The target was UPF0225 protein SAV_6631: MSKSRRTRSTSRPTSRPQPASCPCGLPEVYEACCGRFHSGAADAPTAALLMRSRYCAFVRRDEAYLLRTWHPRTRPAEVDFDPRMRWTGLEILGTTEGSAFHSAGTVTFRASYRGGALQERSRFERIGGAWVYVDGEFFE

The starting nanobody, numbered sequentially along its chain, was: QLQLVESGGGLVQAGGSMRLSCAASRNVGTQLMGWHRQAPGKQRELVAKIESTGTYYADSVKGRFTISRDNTKNTVYLQMNSLKVEDTAVYYCAALESGFWRLYWGQGTQVTVSS

The predicted pose of the binder on its target:
């Protein structure tokens, strides 16, 4: 039996958009990516995945997720989202530790928005088996 | 809410100098602070920024403008030297807070460079 090859043709205009990939920059659709962490179906297994999920929570203005993934020592009372902010991308630049076998780590990244970008080194810790954000420092 | 208030703008002759100040309502030593400008009919553009590890300048102002910070006064400065007519714009102070990722803007101060 021969295997059939599936080909996909795109034409303009399209009446039904294709599902967008997750805002965090991974190729999966949101529901199969950061959406799993936002819904509570799973915990992020690494600091880098937690950082991606928190970026995606900023894109979606998900305050509850941001607060519950914030270290209790540094957690604010609320997140005051910028109503004019438009996030346009995320690039992980590096990490130290933060694997499934560590209890602390850092993630260095560039987050782009309309009119600019930020670069931050963020610190993460694992508490009760779950990764949480501690604090960060901007850098050039 | 972090508040930013610019001052020091005005009219200056080409080749002259001017210093802008941006007073913040609380300590900004850990924030990303910057100056943007918007010339008539143009988009707002980043001019300079300062953060814990360094500074950045737009190519159009390198060597002429200097950004600096005085954390004891919660103030960021933009020293503008060798001013050109093309530097005429409204200058805005901006701050970005780490962890919260919220941009705060001042009201702006007009800088007009006459030939």
């Amino acid at each position: 039996m021969s295997k059939s090859r599936r080909t996909r043709s795109t034409s303009r205009p399209t009446s039904r958009p294709q599902p967008a990939s997750c805002p965090c920059g991974l190729p999966e659709v949101y529901e199969a990516c950061c959406g799993r962490f936002h819904s509570g179906a799973a915990d992020a297994p690494t600091a880098a995945l937690l950082m991606r999920s928190r970026y995606c929570a900023f894109v979606r203005r998900d305050e509850a997720y941001l607060l519950r993934t914030w270290h209790p020592r540094t957690r604010p009372a609320e997140v005051d989202f910028d109503p004019r902010m438009r996030w346009t991308g995320l690039e992980i630049l590096g990490t130290t530790e933060g694997s499934a076998f560590h209890s602390a780590g850092t993630v260095t990244f560039r987050a782009s928005y309309r009119g600019g970008a930020l670069q931050e080194r963020s610190r993460f810790e694992r508490i009760g088996g779950a990764w949480v954000y501690v604090d960060g420092e901007f850098f050039e | 809410q972090l508040q930013l208030v610019e001052s020091g703008g005005g009219l200056v002759q080409a080749g002259g100098s001017m210093r802008l100040s941006c007073a913040a309502s609380r300590n900004v030593g850990t924030q990303l602070m910057g100056w943007h400008r918007q010339a008539p009919g143009k988009q707002r553009e980043l001019v300079a920024k300062i953060e814990s590890t360094g500074t950045y300048y737009a190519d159009s102002v390198k060597g002429r403008f200097t950004i600096s910070r005085d954390n004891t006064k919660n103030t960021v400065y933009l020293q503008m030297n060798s001013l050109k007519v093309e530097d005429t714009a409204v200058y805005y102070c901006a701050a970005l807070e780490s962890g919260f990722w919220r941009l705060y803007w001042g009201q702006g101060t007009q800088v007009t460079v006459s030939s």

All structures, and all gains, losses and neutral effects described here, were computed rather than measured.

The first variant carried the swap R102H in the binder's CDR3 loop and was predicted to bind more tightly than the start. Arg102 had formed a salt bridge with target Asp80, rested against Asp80 and Asp82, and hydrogen-bonded to the backbone of Asp80 and Phe81. His102 kept only the backbone bond to Asp80 and the packing against Asp82. The contacts alone did not explain the gain, though a compact ring may have suited this acidic loop better than a long, flexible cation. The swap was carried forward.

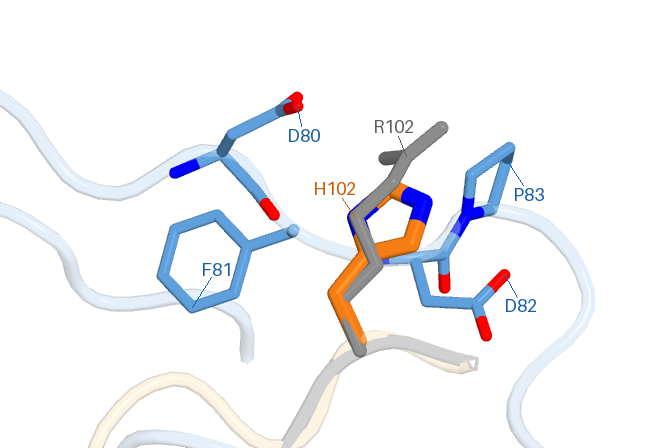
R102H beside target Asp80, Phe81, Asp82 and Pro83, with the old side chain in gray, the new one in orange and target residues in blue. Here and below, any dashes link polar atoms that lie close in one sampled model; some don't hold up in repeat predictions, and the text doesn't count them.

Combining T30M in CDR1 with H102K gave a variant predicted to bind more weakly than the best design so far. Binder Thr30 had only grazed target Phe138, and Met30 did little more, brushing Glu137 and Phe138. Lys102 lay against target Asp80 and Asp82 and restored the salt bridge to Asp80, but lacked the histidine's backbone hydrogen bond. That exchange may have been unfavorable, although this variant alone could not separate the two swaps. Neither was kept.

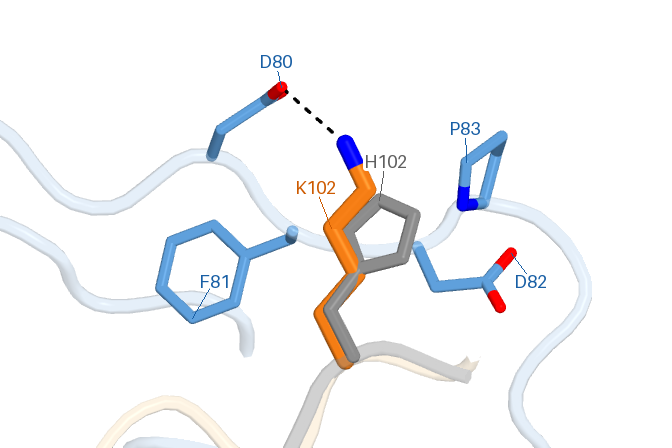
H102K shown with the target loop from Asp80 to Pro83.

The CDR3 swap F100L left predicted binding about the same. Phe100 had rested on target Trp70 and Pro76, and leucine preserved both contacts while also reaching Val79. This patch apparently accepted an aliphatic side chain as readily as an aromatic one. With no clear gain, the binder retained Phe100.

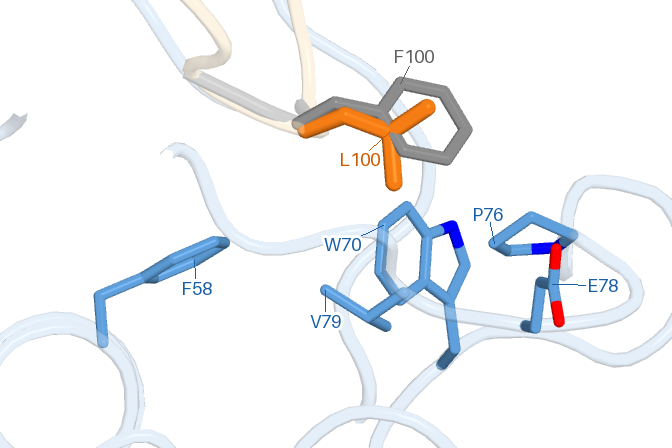
F100L among target Phe58, Trp70, Pro76, Glu78 and Val79.

A variant with K49V in CDR2 and F100Y in CDR3 was predicted to bind far more weakly. Binder Lys49 had formed a salt bridge with target Glu140, while Phe100 had covered target Trp70 and Pro76. The new complex could not be modelled reliably, so its contacts were unknown. Valine cannot form an ion pair, and tyrosine brings a hydroxyl that is costly to bury without a partner. Either change could have contributed, and both were dropped.

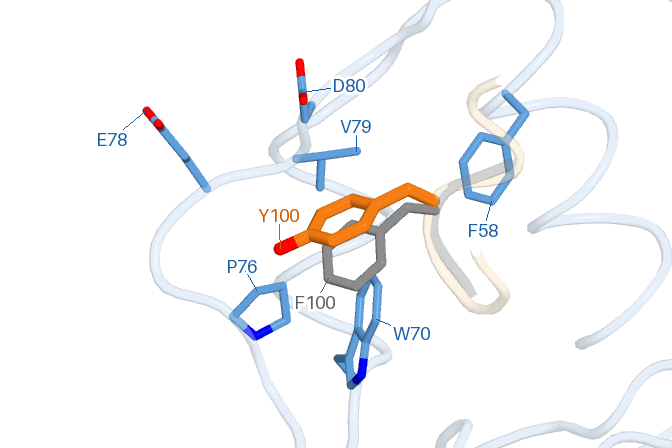
F100Y with nearby target residues, including Trp70, Pro76, Val79 and Asp80.

With L32F in CDR1, the nanobody was predicted to bind more weakly. Leu32 had sat snugly against target Phe138, whereas the larger phenylalanine made only glancing contact with it. Two aromatic rings pack well only if their backbones place them suitably, and here the branched leucine seemed the better fit. Leu32 stayed.

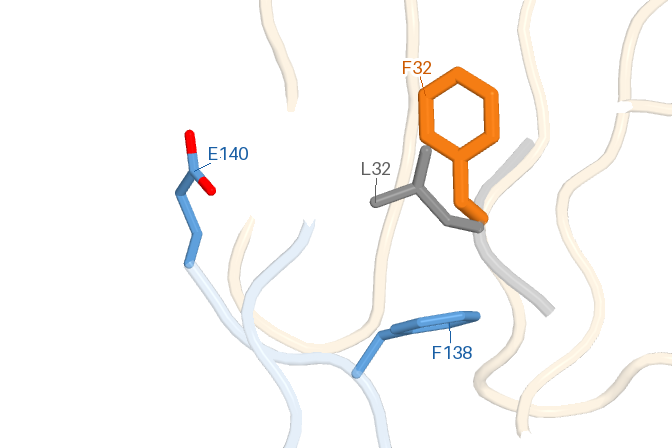
L32F next to target Phe138 and Glu140.

Two CDR3 swaps, E97Y and L103G, together produced a variant expected to bind far more weakly. Binder Glu97 had been at the fringe of target Phe138, and the backbone of Leu103 had hydrogen-bonded to target Asp82. No dependable binding arrangement emerged for the variant. Glycine can make the same backbone bond, but its flexibility might have loosened the loop, or the bulky tyrosine might have disturbed it. The best design so far was unchanged.

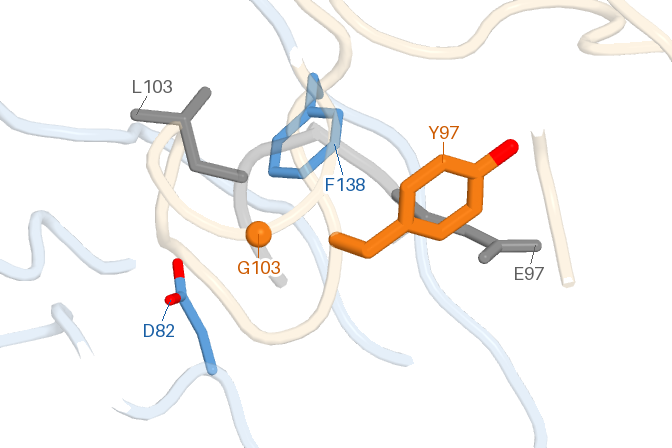
L103G and E97Y laid onto the earlier design's pose, with target Asp82 and Phe138.

Made on its own, H102K gave a nanobody predicted to bind far more weakly than the best design so far. Lysine again gained a salt bridge and packing with target Asp80, stayed against Asp82, and lost the hydrogen bond to the Asp80 backbone. Both lysine and arginine had now fared worse than histidine despite pairing with that aspartate, suggesting that shape mattered more here than charge. The loss had been milder alongside T30M, for reasons the methionine's marginal contacts did not reveal. His102 remained.

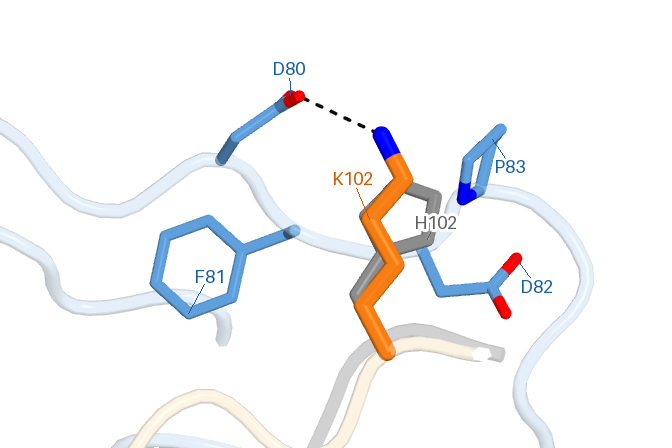
H102K facing target Asp80, Phe81, Asp82 and Pro83.

When L32T in CDR1 was paired with L103D in CDR3, the variant was predicted to bind far more weakly. Leu32 had supplied nonpolar contact with target Phe138, and Leu103 a backbone hydrogen bond to target Asp82, but the variant's placement was too uncertain to show what replaced them. Threonine offers less hydrophobic surface than leucine, and an aspartate could have been repelled by Asp82. The two possible costs could not be told apart, and both leucines were retained.

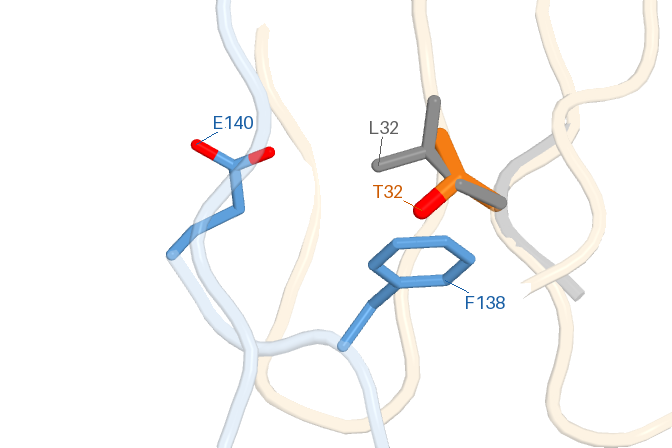
L32T superimposed on the earlier design's pose, near target Phe138 and Glu140.

The variant bearing W101L in CDR3 was predicted to bind far more weakly. Trp101 had filled a pocket lined by target Tyr55, Phe58, Trp87, Phe109 and Leu118, and had donated a hydrogen bond to Glu120. With leucine there, the modelling gave no trustworthy complex. Leucine is hydrophobic but has neither a broad ring nor a side-chain donor, so hydrophobicity alone was probably insufficient for this pocket. The swap was discarded.

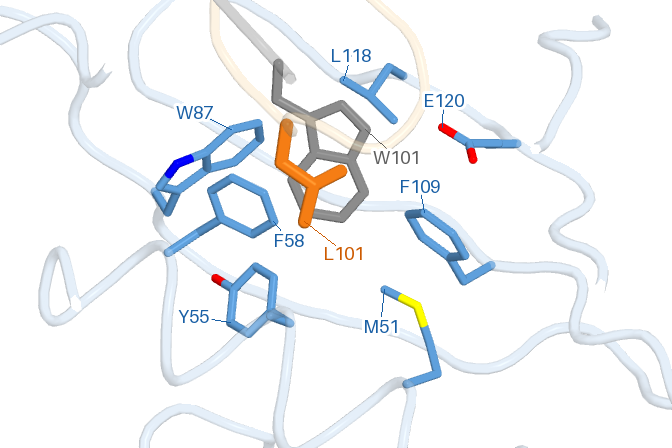
W101L surrounded by target residues including Tyr55, Phe58, Trp87, Phe109, Leu118 and Glu120.

After the single CDR2 swap K49H, the nanobody was expected to bind more weakly. The salt bridge from Lys49 to target Glu140 gave way to a hydrogen bond from histidine. Being shorter and mostly uncharged at neutral pH, histidine was plausibly a poorer partner for this acidic end of the target. Lys49 was kept.

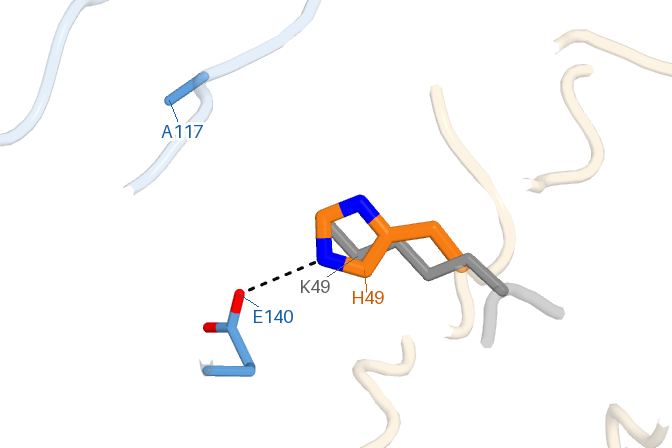
K49H with target Ala117 and Glu140.

The F100R variant was predicted to bind about as tightly as the best design so far. Where phenylalanine had pressed against target Trp70 and Pro76, arginine merely skimmed those residues, along with Phe58 and Glu78. Elsewhere, binder Tyr104 gained a hydrogen bond to target Asp80, which may have offset the looser packing. The swap was not adopted.

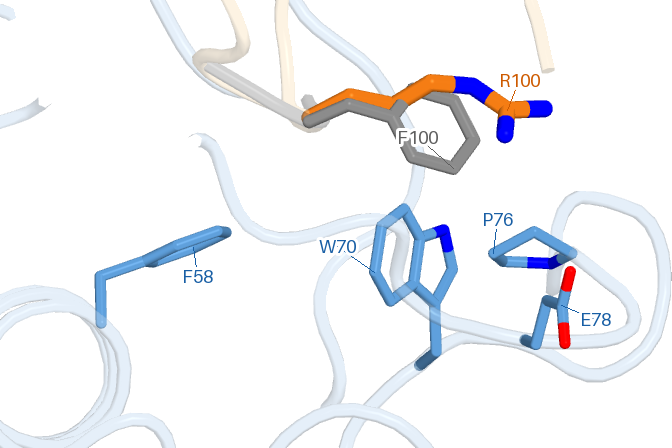
F100R alongside target Phe58, Trp70, Pro76 and Glu78.

At the same CDR3 position, F100W yielded a variant predicted to bind more weakly. Tryptophan held on to target Pro76 but lost the packing against Trp70. Since leucine and the flexible arginine had been tolerated, the difficulty may have lain in seating a wide, rigid double ring. Phe100 again stayed in place.

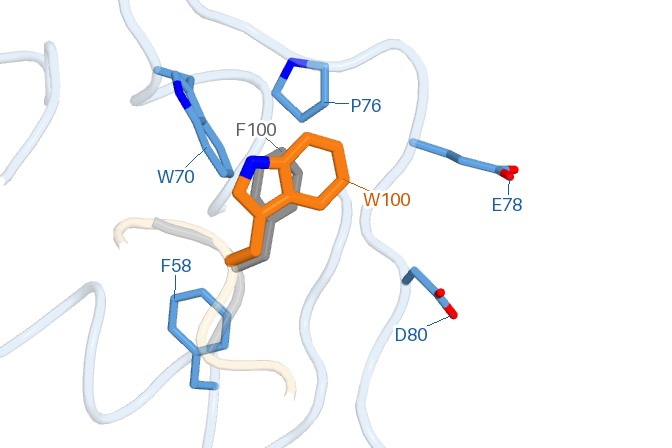
F100W near target Phe58, Trp70, Pro76, Glu78 and Asp80.

With E51T in CDR2, the nanobody was predicted to bind more tightly. Glu51 had lain along target Phe138, Phe139 and Glu140 and hydrogen-bonded to the Glu140 backbone, whereas Thr51 contacted just the two phenylalanines. In the starting model the two glutamates had been close, so relief of charge repulsion was a likely benefit.

Other contacts shifted as well. Binder Phe100 gained packing against target Val79 and Asp80, while binder Glu97 came near the like charge of Asp80 and Lys49 lost its salt bridge to target Glu140. Despite those apparent costs, this variant became the best design so far.

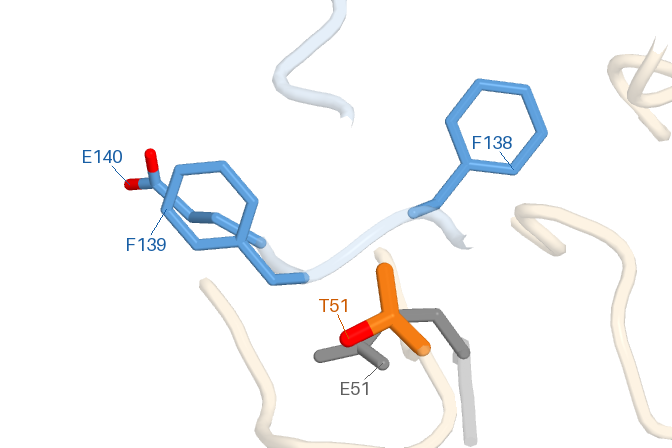
E51T beside target Phe138, Phe139 and Glu140.

Adding S98I in CDR3 gave a variant expected to bind more tightly still. Ser98 had touched target Phe138 and hydrogen-bonded to the backbone of Gly136. Isoleucine gave up that bond but spread across target Glu120, Gly136, Glu137 and Phe138, and binder Leu96 gained contact with target Tyr113. Broader coverage of these strands apparently outweighed the lost polar interaction, and the swap was carried forward.

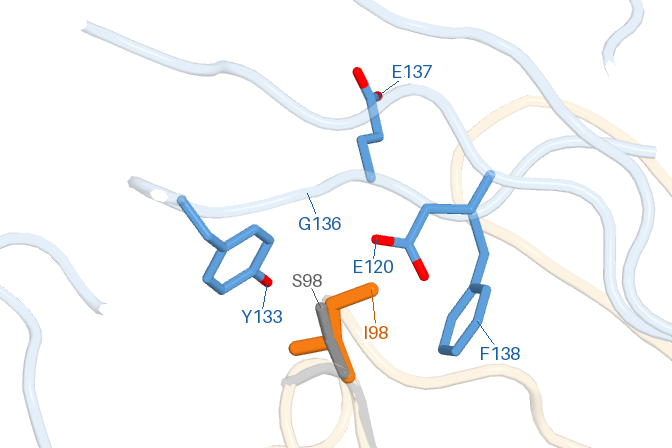
S98I against target Glu120, Tyr133, Gly136, Glu137 and Phe138.

A variant combining Q31Y in CDR1 with W101Y in CDR3 was predicted to bind more tightly than the best design so far. Binder residue 31 only brushed target Phe138, whether glutamine or tyrosine. Tyr101 lost the tryptophan's contacts with target Tyr55 and Phe109 but kept those with Phe58, Trp87, Leu118 and Phe138. It also preserved the hydrogen bond to Glu120 and now packed against that residue. Unlike leucine, tyrosine offered both an aromatic face and a donor, which probably explained why the pocket accepted it.

Farther away, binder Lys49 recovered its salt bridge with target Glu140, and both Lys49 and binder Tyr56 settled against that glutamate. Binder Glu97 no longer lay close to target Asp80, while hydrogen bonds from binder Ser52 to target Glu137 and from binder Thr53 to the Glu140 backbone disappeared. Neither swap could be credited alone, and both were kept.

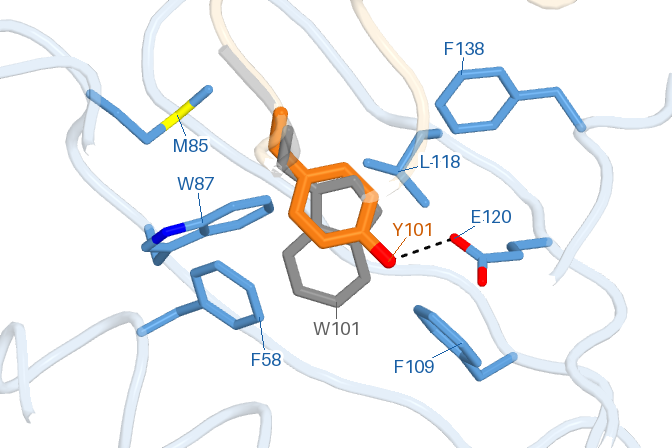
W101Y among target Phe58, Met85, Trp87, Phe109, Leu118, Glu120 and Phe138.

The best design overall carried Q31Y, E51T, S98I, W101Y and R102H. It was predicted to bind far more tightly than the start, and its interface was modelled with confidence.

Its sequence was: QLQLVESGGGLVQAGGSMRLSCAASRNVGTYLMGWHRQAPGKQRELVAKITSTGTYYADSVKGRFTISRDNTKNTVYLQMNSLKVEDTAVYYCAALEIGFYHLYWGQGTQVTVSS

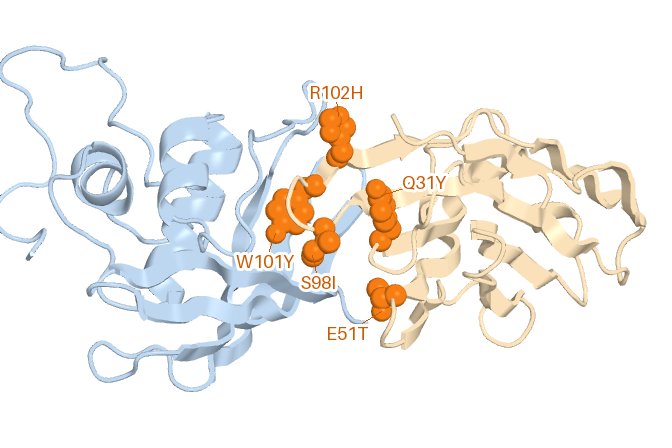
The whole final complex, with the target in pale blue, the binder in pale orange and side chains that differ from the start as orange spheres.

Taken together, the predictions favored a binder anchored by CDR3. At position 101 they favored an aromatic hydrogen-bond donor, tyrosine or tryptophan, able to lie against target Phe58, Trp87 and Leu118 while reaching Glu120. Around target Phe138 they favored branched, uncharged side chains, supplied by binder Leu32, Thr51 and Ile98, with the unvaried Leu96 completing the cluster. Lysine was preferred to histidine at binder position 49, opposite target Glu140, whereas histidine was preferred to lysine or arginine at position 102, opposite target Asp80 and Asp82. Binder position 100 was more permissive, with phenylalanine, leucine and arginine faring about equally near target Trp70 and Pro76.

The choices that the predictions disfavored in the binder were leucine at 101, phenylalanine at 32, tryptophan at 100, glutamate at 51 and a long cation at 102, even though such a cation formed a salt bridge. They also counselled caution in replacing Leu103, whose backbone bonded to target Asp82, although glycine and aspartate were tested there only in combination with other swaps.